# Side-chain swaps in a nanobody against a rhodanese-like protein

The target was a rhodanese-like domain-containing protein from Bacillales.

Target sequence: MATLYILFTMALMWTIYQVWPVRYLSCLKMNLRDSINKLPPSIKFLDVRDVTEFDRTHIPDSINISLGRLPFLWHKELSPGDEVMILADSCFKSRKAARILQRKGFRKLYTVHGPVLDHL

Starting nanobody, numbered sequentially rather than by an antibody scheme: QVQLVESGGGLVQAGGSLKVSCAASGRDFGLMAFAWFRQAPGKEREFVSGIRRRGTTEYADSVKGRFTISRDNTKNTVSLQMDSLKPEDTAVYYCAAANPFRRSLTRPSEIDYWGQGTQVTVSS

Predicted complex (target, then binder):
Amino acid sequence: MATLYILFTMALMWTIYQVWPVRYLSCLKMNLRDSINKLPPSIKFLDVRDVTEFDRTHIPDSINISLGRLPFLWHKELSPGDEVMILADSCFKSRKAARILQRKGFRKLYTVHGPVLDHL
Amino acid sequence: QVQLVESGGGLVQAGGSLKVSCAASGRDFGLMAFAWFRQAPGKEREFVSGIRRRGTTEYADSVKGRFTISRDNTKNTVSLQMDSLKPEDTAVYYCAAANPFRRSLTRPSEIDYWGQGTQVTVSS
Repeated sequence: MATLYILFTMALMWTIYQVWPVRYLSCLKMNLRDSINKLPPSIKFLDVRDVTEFDRTHIPDSINISLGRLPFLWHKELSPGDEVMILADSCFKSRKAARILQRKGFRKLYTVHGPVLDHL
Repeated sequence: QVQLVESGGGLVQAGGSLKVSCAASGRDFGLMAFAWFRQAPGKEREFVSGIRRRGTTEYADSVKGRFTISRDNTKNTVSLQMDSLKPEDTAVYYCAAANPFRRSLTRPSEIDYWGQGTQVTVSS
């Protein structure tokens, strides 16, 4: 009984953690094509989809580092002082990418509602 | 908003070189993609060259190897260095700016802002 309660509590806390808002991530209600002037001029677009999805179609000039490789390869294209727009195929993946970058010292993180394909 | 002003056009002999520049104003310069188009008398406006904010360049086949596009984000300028000029290069050259999310810069319909143009004349 106590062991089941502990496992249930841990699963609940893990679930809450997964959906908890990322502190330095701002979610913008905008269409990227229509609202370019609302973005910082030096913003970097980071597409965290797999290379095959990226190669099929993507926002021009975006950086592609898949979500699984992001913890290991972020430094090749990004610096913690950068302003980064995170592009993903789901809100969950955007938050996960933001959490990874936040742990690396990033403080200026952005995403938009909806999957990246809605902005293509 | 971006405003575009071209300069550097003129008359040059065939085989010569000329540099045209585009001064862009507005806080959005660093976000925009830029292109050069040209229009010869009696012809449609055609793509010459394009450059994106991260520096990726594109050239029309007719100018590849002879023309070089560059951008200077500190001076807010876009330049087109034209070498080995031919009489067929005679046209009004237009600076163009597009939303960075346009997938193609090669069609006039993809362009959001145009300059007034500068005349380039190549004599034989």

All structures and binding outcomes here were predicted by computation, not measured.

## Step 1: T56S

The binder's Thr56, in CDR2, only grazed the target's Asp61. Swapping it for serine gave no predicted change in binding, so the starting design remained the incumbent, the best so far. Serine kept the same glancing contact, which suggested that the threonine methyl had contributed little.

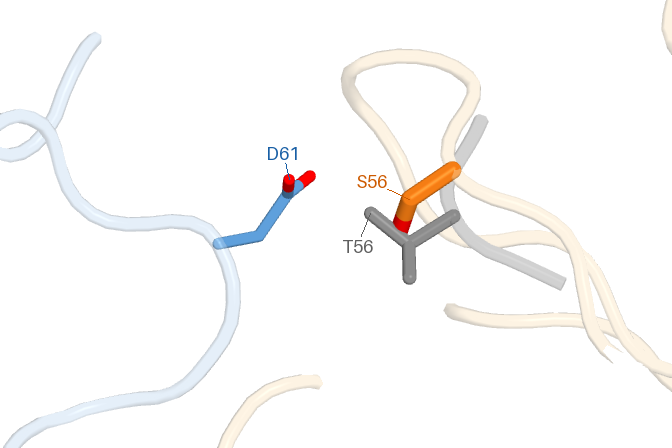
T56S beside target Asp61, with the old side chain gray, the new one orange and the target blue. Throughout, dashed lines are the polar contacts of just the one model drawn; the description keeps to bonds found in a majority of the models.

## Step 2: R54I

Arg54 in CDR2 lay against the target's Asp61 and Ile63 and formed a salt bridge with its Glu77. With R54I, the nanobody was predicted to bind as before, and the incumbent stayed.

Isoleucine merely brushed target Pro60 and Asp61. Elsewhere, binder Arg53 lost its hydrogen bond to the backbone of target Pro41, while binder Pro100 gained contact with Asp61. That new packing may have offset some of the lost polar interactions.

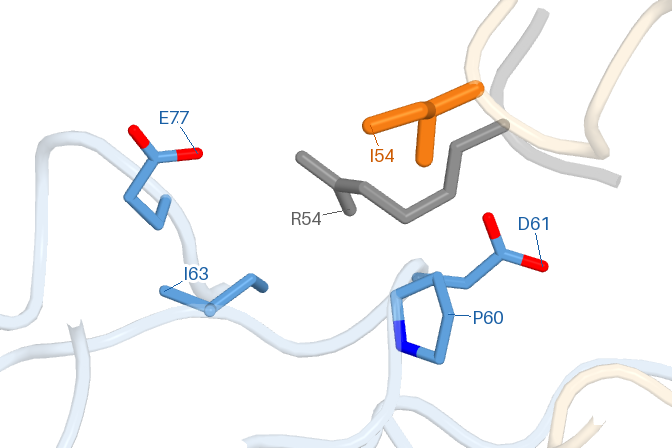
R54I with target Pro60, Asp61, Ile63 and Glu77.

## Step 3: R52L

R52L replaced another CDR2 arginine, which rested on the target's Pro60 and Asp61. The computed result was a loss of binding relative to the incumbent. The variant could not be placed reliably on the target, but a shorter, uncharged side chain was plausibly a poorer neighbor for the acidic Asp61.

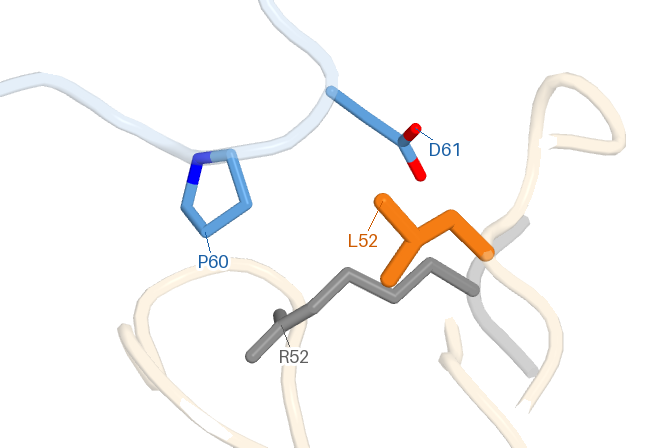
R52L with target Pro60 and Asp61.

## Step 4: G30S, L31S, R54K and N99D

In CDR1, Gly30 skimmed the target's Pro41, and Leu31 leaned on its Ile36 and Pro41. Binder Arg54 paired with target Glu77, while Asn99 in CDR3 hydrogen-bonded to the backbone of target Arg33. With all four swapped, the variant was expected to bind far more weakly than the incumbent.

No trustworthy pose emerged. Trading leucine for a small polar serine probably sacrificed hydrophobic contact, though no single swap could be blamed.

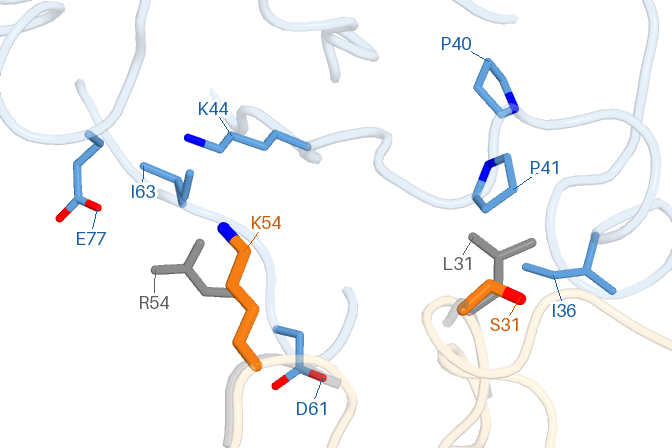
R54K and L31S laid onto the earlier design's pose, near target Ile36, Pro41, Asp61, Ile63 and Glu77.

## Step 5: R52H

R52H put histidine where the binder's arginine met target Pro60 and Asp61. In the prediction, this variant performed worse than the incumbent, and its placement was uncertain. Histidine is polar but, like leucine, shorter than arginine and mostly neutral, again suggesting a need for reach or positive charge.

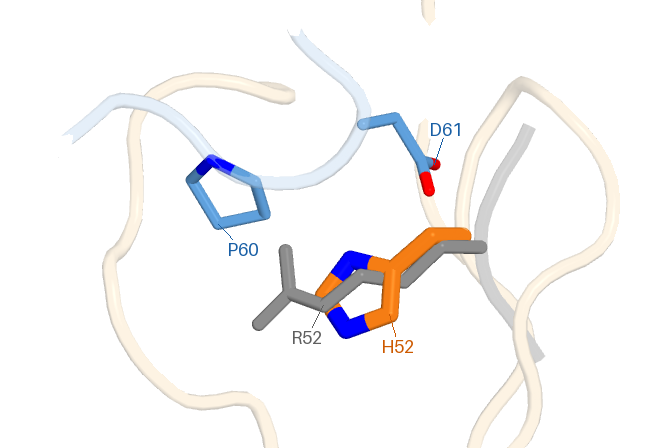
R52H with target Pro60 and Asp61.

## Step 6: R53F

Arg53 in CDR2 hydrogen-bonded to the backbone of target Pro41 and Ile43. It also lay against target Asp61 and bonded to it through its own backbone. R53F gave a far worse predicted binder and was dropped.

There was no dependable structure to inspect. A phenyl ring cannot donate hydrogen bonds to backbone carbonyls as a guanidinium group does, so the swap likely removed an anchor.

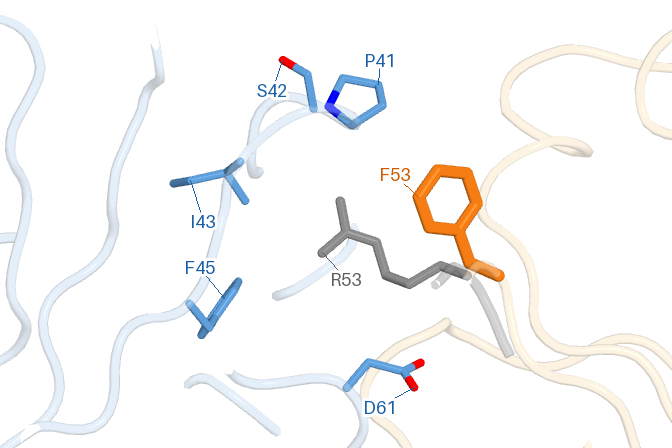
R53F with target Pro41, Ser42, Ile43, Phe45 and Asp61.

## Step 7: D28T

Asp28 in CDR1 sat against the target's Asn37. Carrying D28T, the nanobody was predicted to bind more readily and became the new incumbent.

Threonine met the same Asn37, so the contacts did not explain the gain. One possibility was that a neutral side chain cost less than a carboxylate to shield from water.

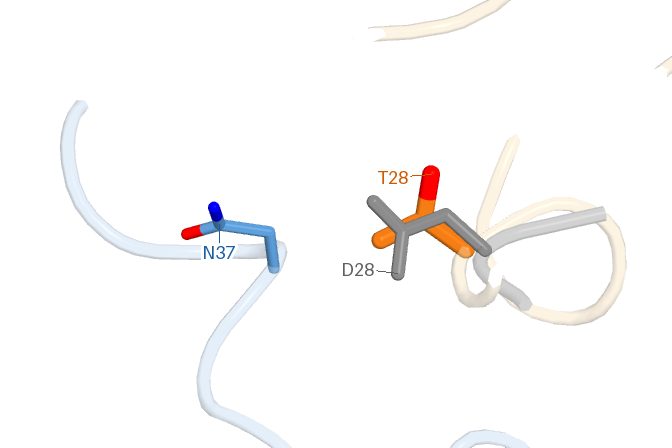
D28T beside target Asn37.

## Step 8: G30S, L31I, F101L and R103D

Two swaps fell on binder Gly30 and Leu31, beside target Pro41, and two in CDR3. There, Phe101 nestled among the target's Leu32, Arg33, Ile36 and Ile59, and Arg103 hydrogen-bonded to target Thr57. Predicted binding showed a large loss against the incumbent.

The bound arrangement was unresolved. Removing the aromatic ring from a largely hydrophobic patch and reversing the charge at 103 were both plausible causes, but neither was tested alone.

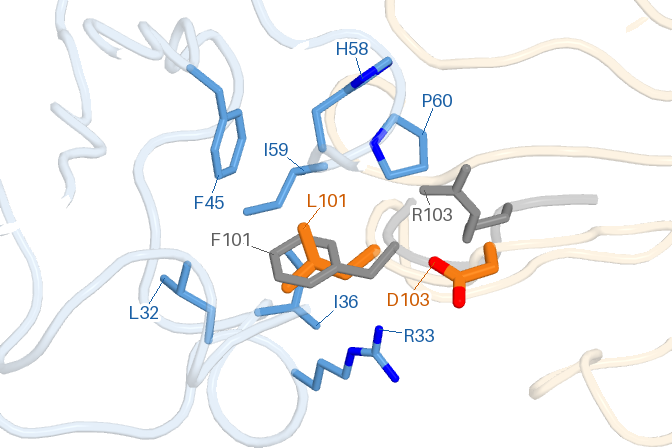
F101L and R103D with target Leu32, Arg33, Ile36, Phe45, His58, Ile59 and Pro60.

## Step 9: R102L

Arg102 in CDR3 held its positive charge close to that of the target's Arg33. The R102L variant was expected to bind about as tightly as the incumbent and was not kept.

Leucine removed the like-charge pairing and lightly touched target Pro60. Any repulsion had presumably been mild, perhaps because water screened it.

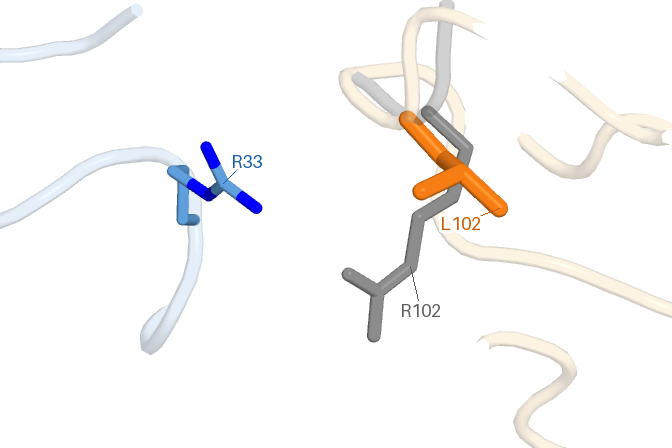
R102L near target Arg33.

## Step 10: L31I, R52W, T56S and R103G

Before these swaps, binder Leu31 contacted target Ile36 and Pro41, binder Arg52 and, faintly, Thr56 met target Asp61, and binder Arg103 bonded to target Thr57. As modelled, the variant performed worse than the incumbent.

It had no reliable pose. The loss fitted the earlier results of replacing Arg52, although the other swaps may have contributed.

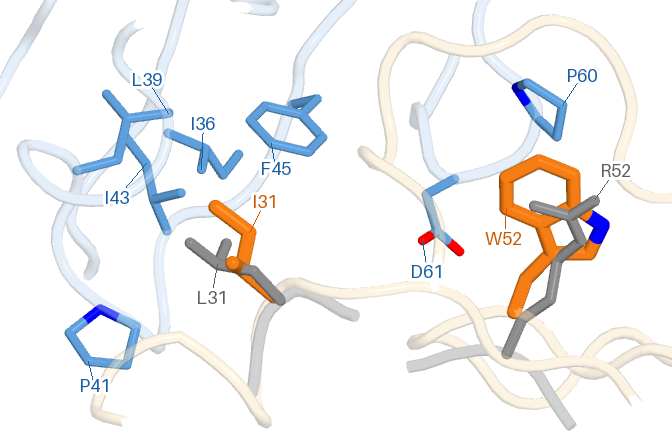
L31I and R52W with target Ile36, Leu39, Pro41, Ile43, Phe45, Pro60 and Asp61.

## Step 11: P100I

Pro100 in CDR3 rested on the target's helical Ile36. P100I gave a better predicted binder and joined D28T in the incumbent.

Isoleucine kept that contact and also reached Phe45 on a target strand. Binder Arg52 gained a salt bridge with target Asp61, while binder Asn99 lost its bond to the backbone of target Arg33. Fuller coverage of the hydrophobic surface was a likely benefit, and releasing proline's backbone constraint may have let the loop settle differently.

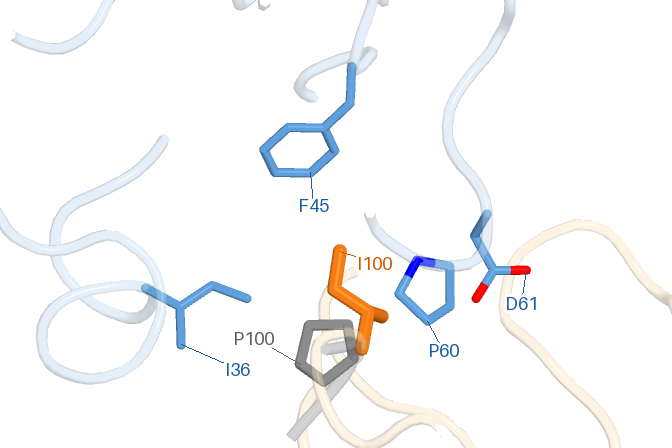
P100I with target Ile36, Phe45, Pro60 and Asp61.

## Step 12: G30N, R52Y, R53W and I100F

Asparagine replaced binder Gly30 at the edge of target Pro41. Aromatics replaced binder Arg52, Arg53 and Ile100, which respectively engaged the target's Asp61, its backbone at Pro41 and Ile43, and its Ile36 and Phe45. So altered, the nanobody was predicted to bind far less readily, and the incumbent stood.

No convincing complex was obtained. Given step 6, losing Arg53 might have been enough, though three new rings could also have crowded the interface.

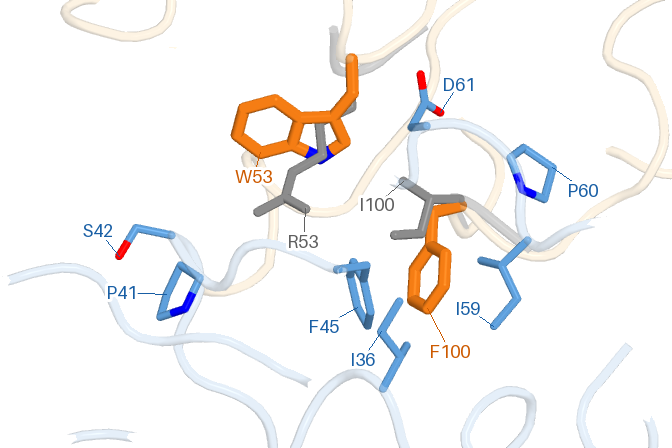
I100F and R53W laid onto the earlier design's pose, near target Ile36, Pro41, Phe45, Ile59 and Asp61.

## Step 13: A33P, R53W, E58K and R102S

The binder's Ala33 and Glu58 had no consistent target contact. Its Arg53 held the target backbone, and its Arg102 lay near target Arg33. The computed outcome of swapping them was a large loss relative to the incumbent.

The pose was again uncertain. As in steps 6 and 12, an aromatic at 53 was the leading suspect, but proline might also have distorted CDR1.

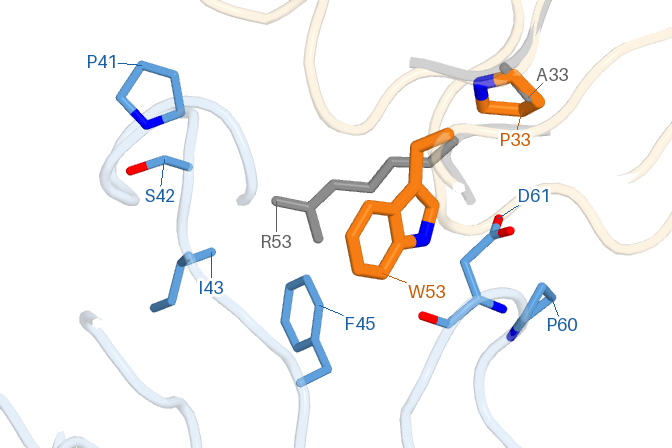
R53W and A33P laid onto the earlier design's pose, near target Pro41, Ile43, Phe45 and Asp61.

## Step 14: G30A, L31F, T56S and R103Q

Binder Gly30 only just reached target Pro41, while neighboring Leu31 covered target Ile36 and Pro41. Binder Thr56 now had no steady partner, and Arg103 bonded to the backbone of target His58. The variant with all four swaps was expected to bind far more tightly and became the incumbent.

Phe31 spread across the target's Ile36, Leu39, Pro41, Ile43 and Phe45, and Ala30 pressed its methyl against Pro41. Gln103 kept the His58 bond and added contact with target Pro60. Meanwhile, binder Arg27 left Pro41, and binder Arg52 lost its salt bridge.

The phenyl ring's broader hydrophobic packing seemed the likeliest explanation, but the credit belonged to the group. Only T56S had been tried alone, to no evident effect.

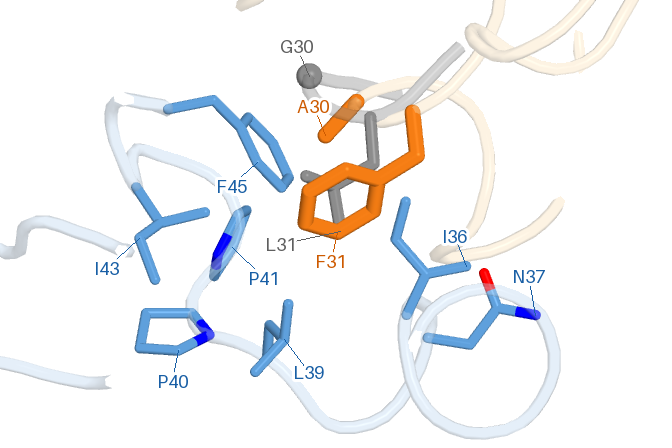
L31F and G30A with target Ile36, Asn37, Leu39, Pro40, Pro41, Ile43 and Phe45.

## Step 15: R54I

R54I recurred on the new incumbent, whose Arg54 still lay on target Asp61 and Ile63 and paired with Glu77. The variant performed worse in the prediction, so arginine stayed.

Isoleucine retained only the Asp61 contact, and binder Thr28 came away from target Asn37. Losing the salt bridge had been tolerated in step 2, so its value apparently depended on context. Perhaps the remodelled interface could no longer compensate.

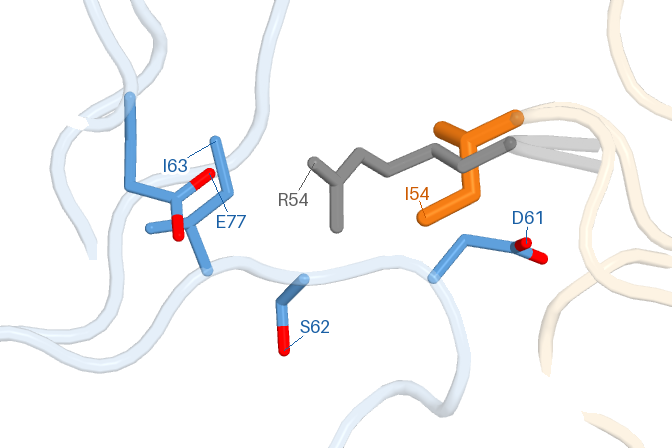
R54I with target Asp61, Ser62, Ile63 and Glu77.

## The resulting design

The best design carried D28T, G30A, L31F, T56S, P100I and R103Q. It was predicted to bind far better than the start, with a confidently modelled interface.

Final sequence: QVQLVESGGGLVQAGGSLKVSCAASGRTFAFMAFAWFRQAPGKEREFVSGIRRRGSTEYADSVKGRFTISRDNTKNTVSLQMDSLKPEDTAVYYCAAANIFRQSLTRPSEIDYWGQGTQVTVSS

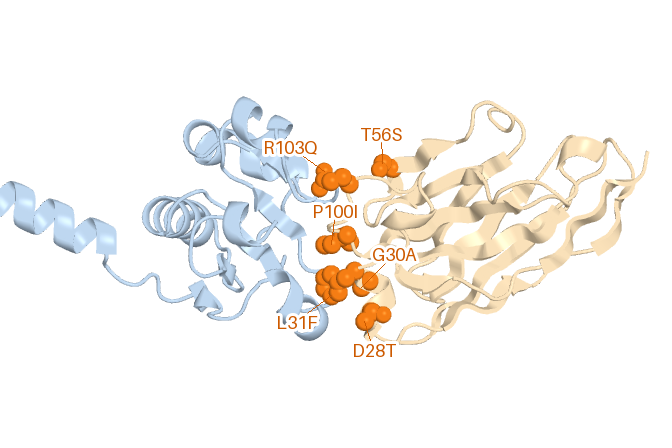
The whole final complex, with the target pale blue, the binder pale orange and side chains that differ from the start as orange spheres.

## What this target wants from a binder

The predictions favored generous hydrophobic packing around the target's Ile36 and Phe45, supplied by binder Phe31 and Ile100, with Phe101 extending the patch to target Leu32 and Ile59. At the edges, they preferred threonine to aspartate at binder position 28. Ala30 against target Pro41 and Gln103 at the His58 backbone were, like Phe31, supported only in combination.

They also favored keeping the CDR2 arginines: Arg53 to bond to the target backbone at Pro41 and Ile43, Arg52 beside target Pro60 and Asp61, and, in the final setting, Arg54 to pair with target Glu77. The clearest things to avoid were an aromatic at 53 and replacement of Arg52. Serine at 31, leucine at 101 and aspartate at 99 or 103 were also suspect, though seen only alongside other swaps.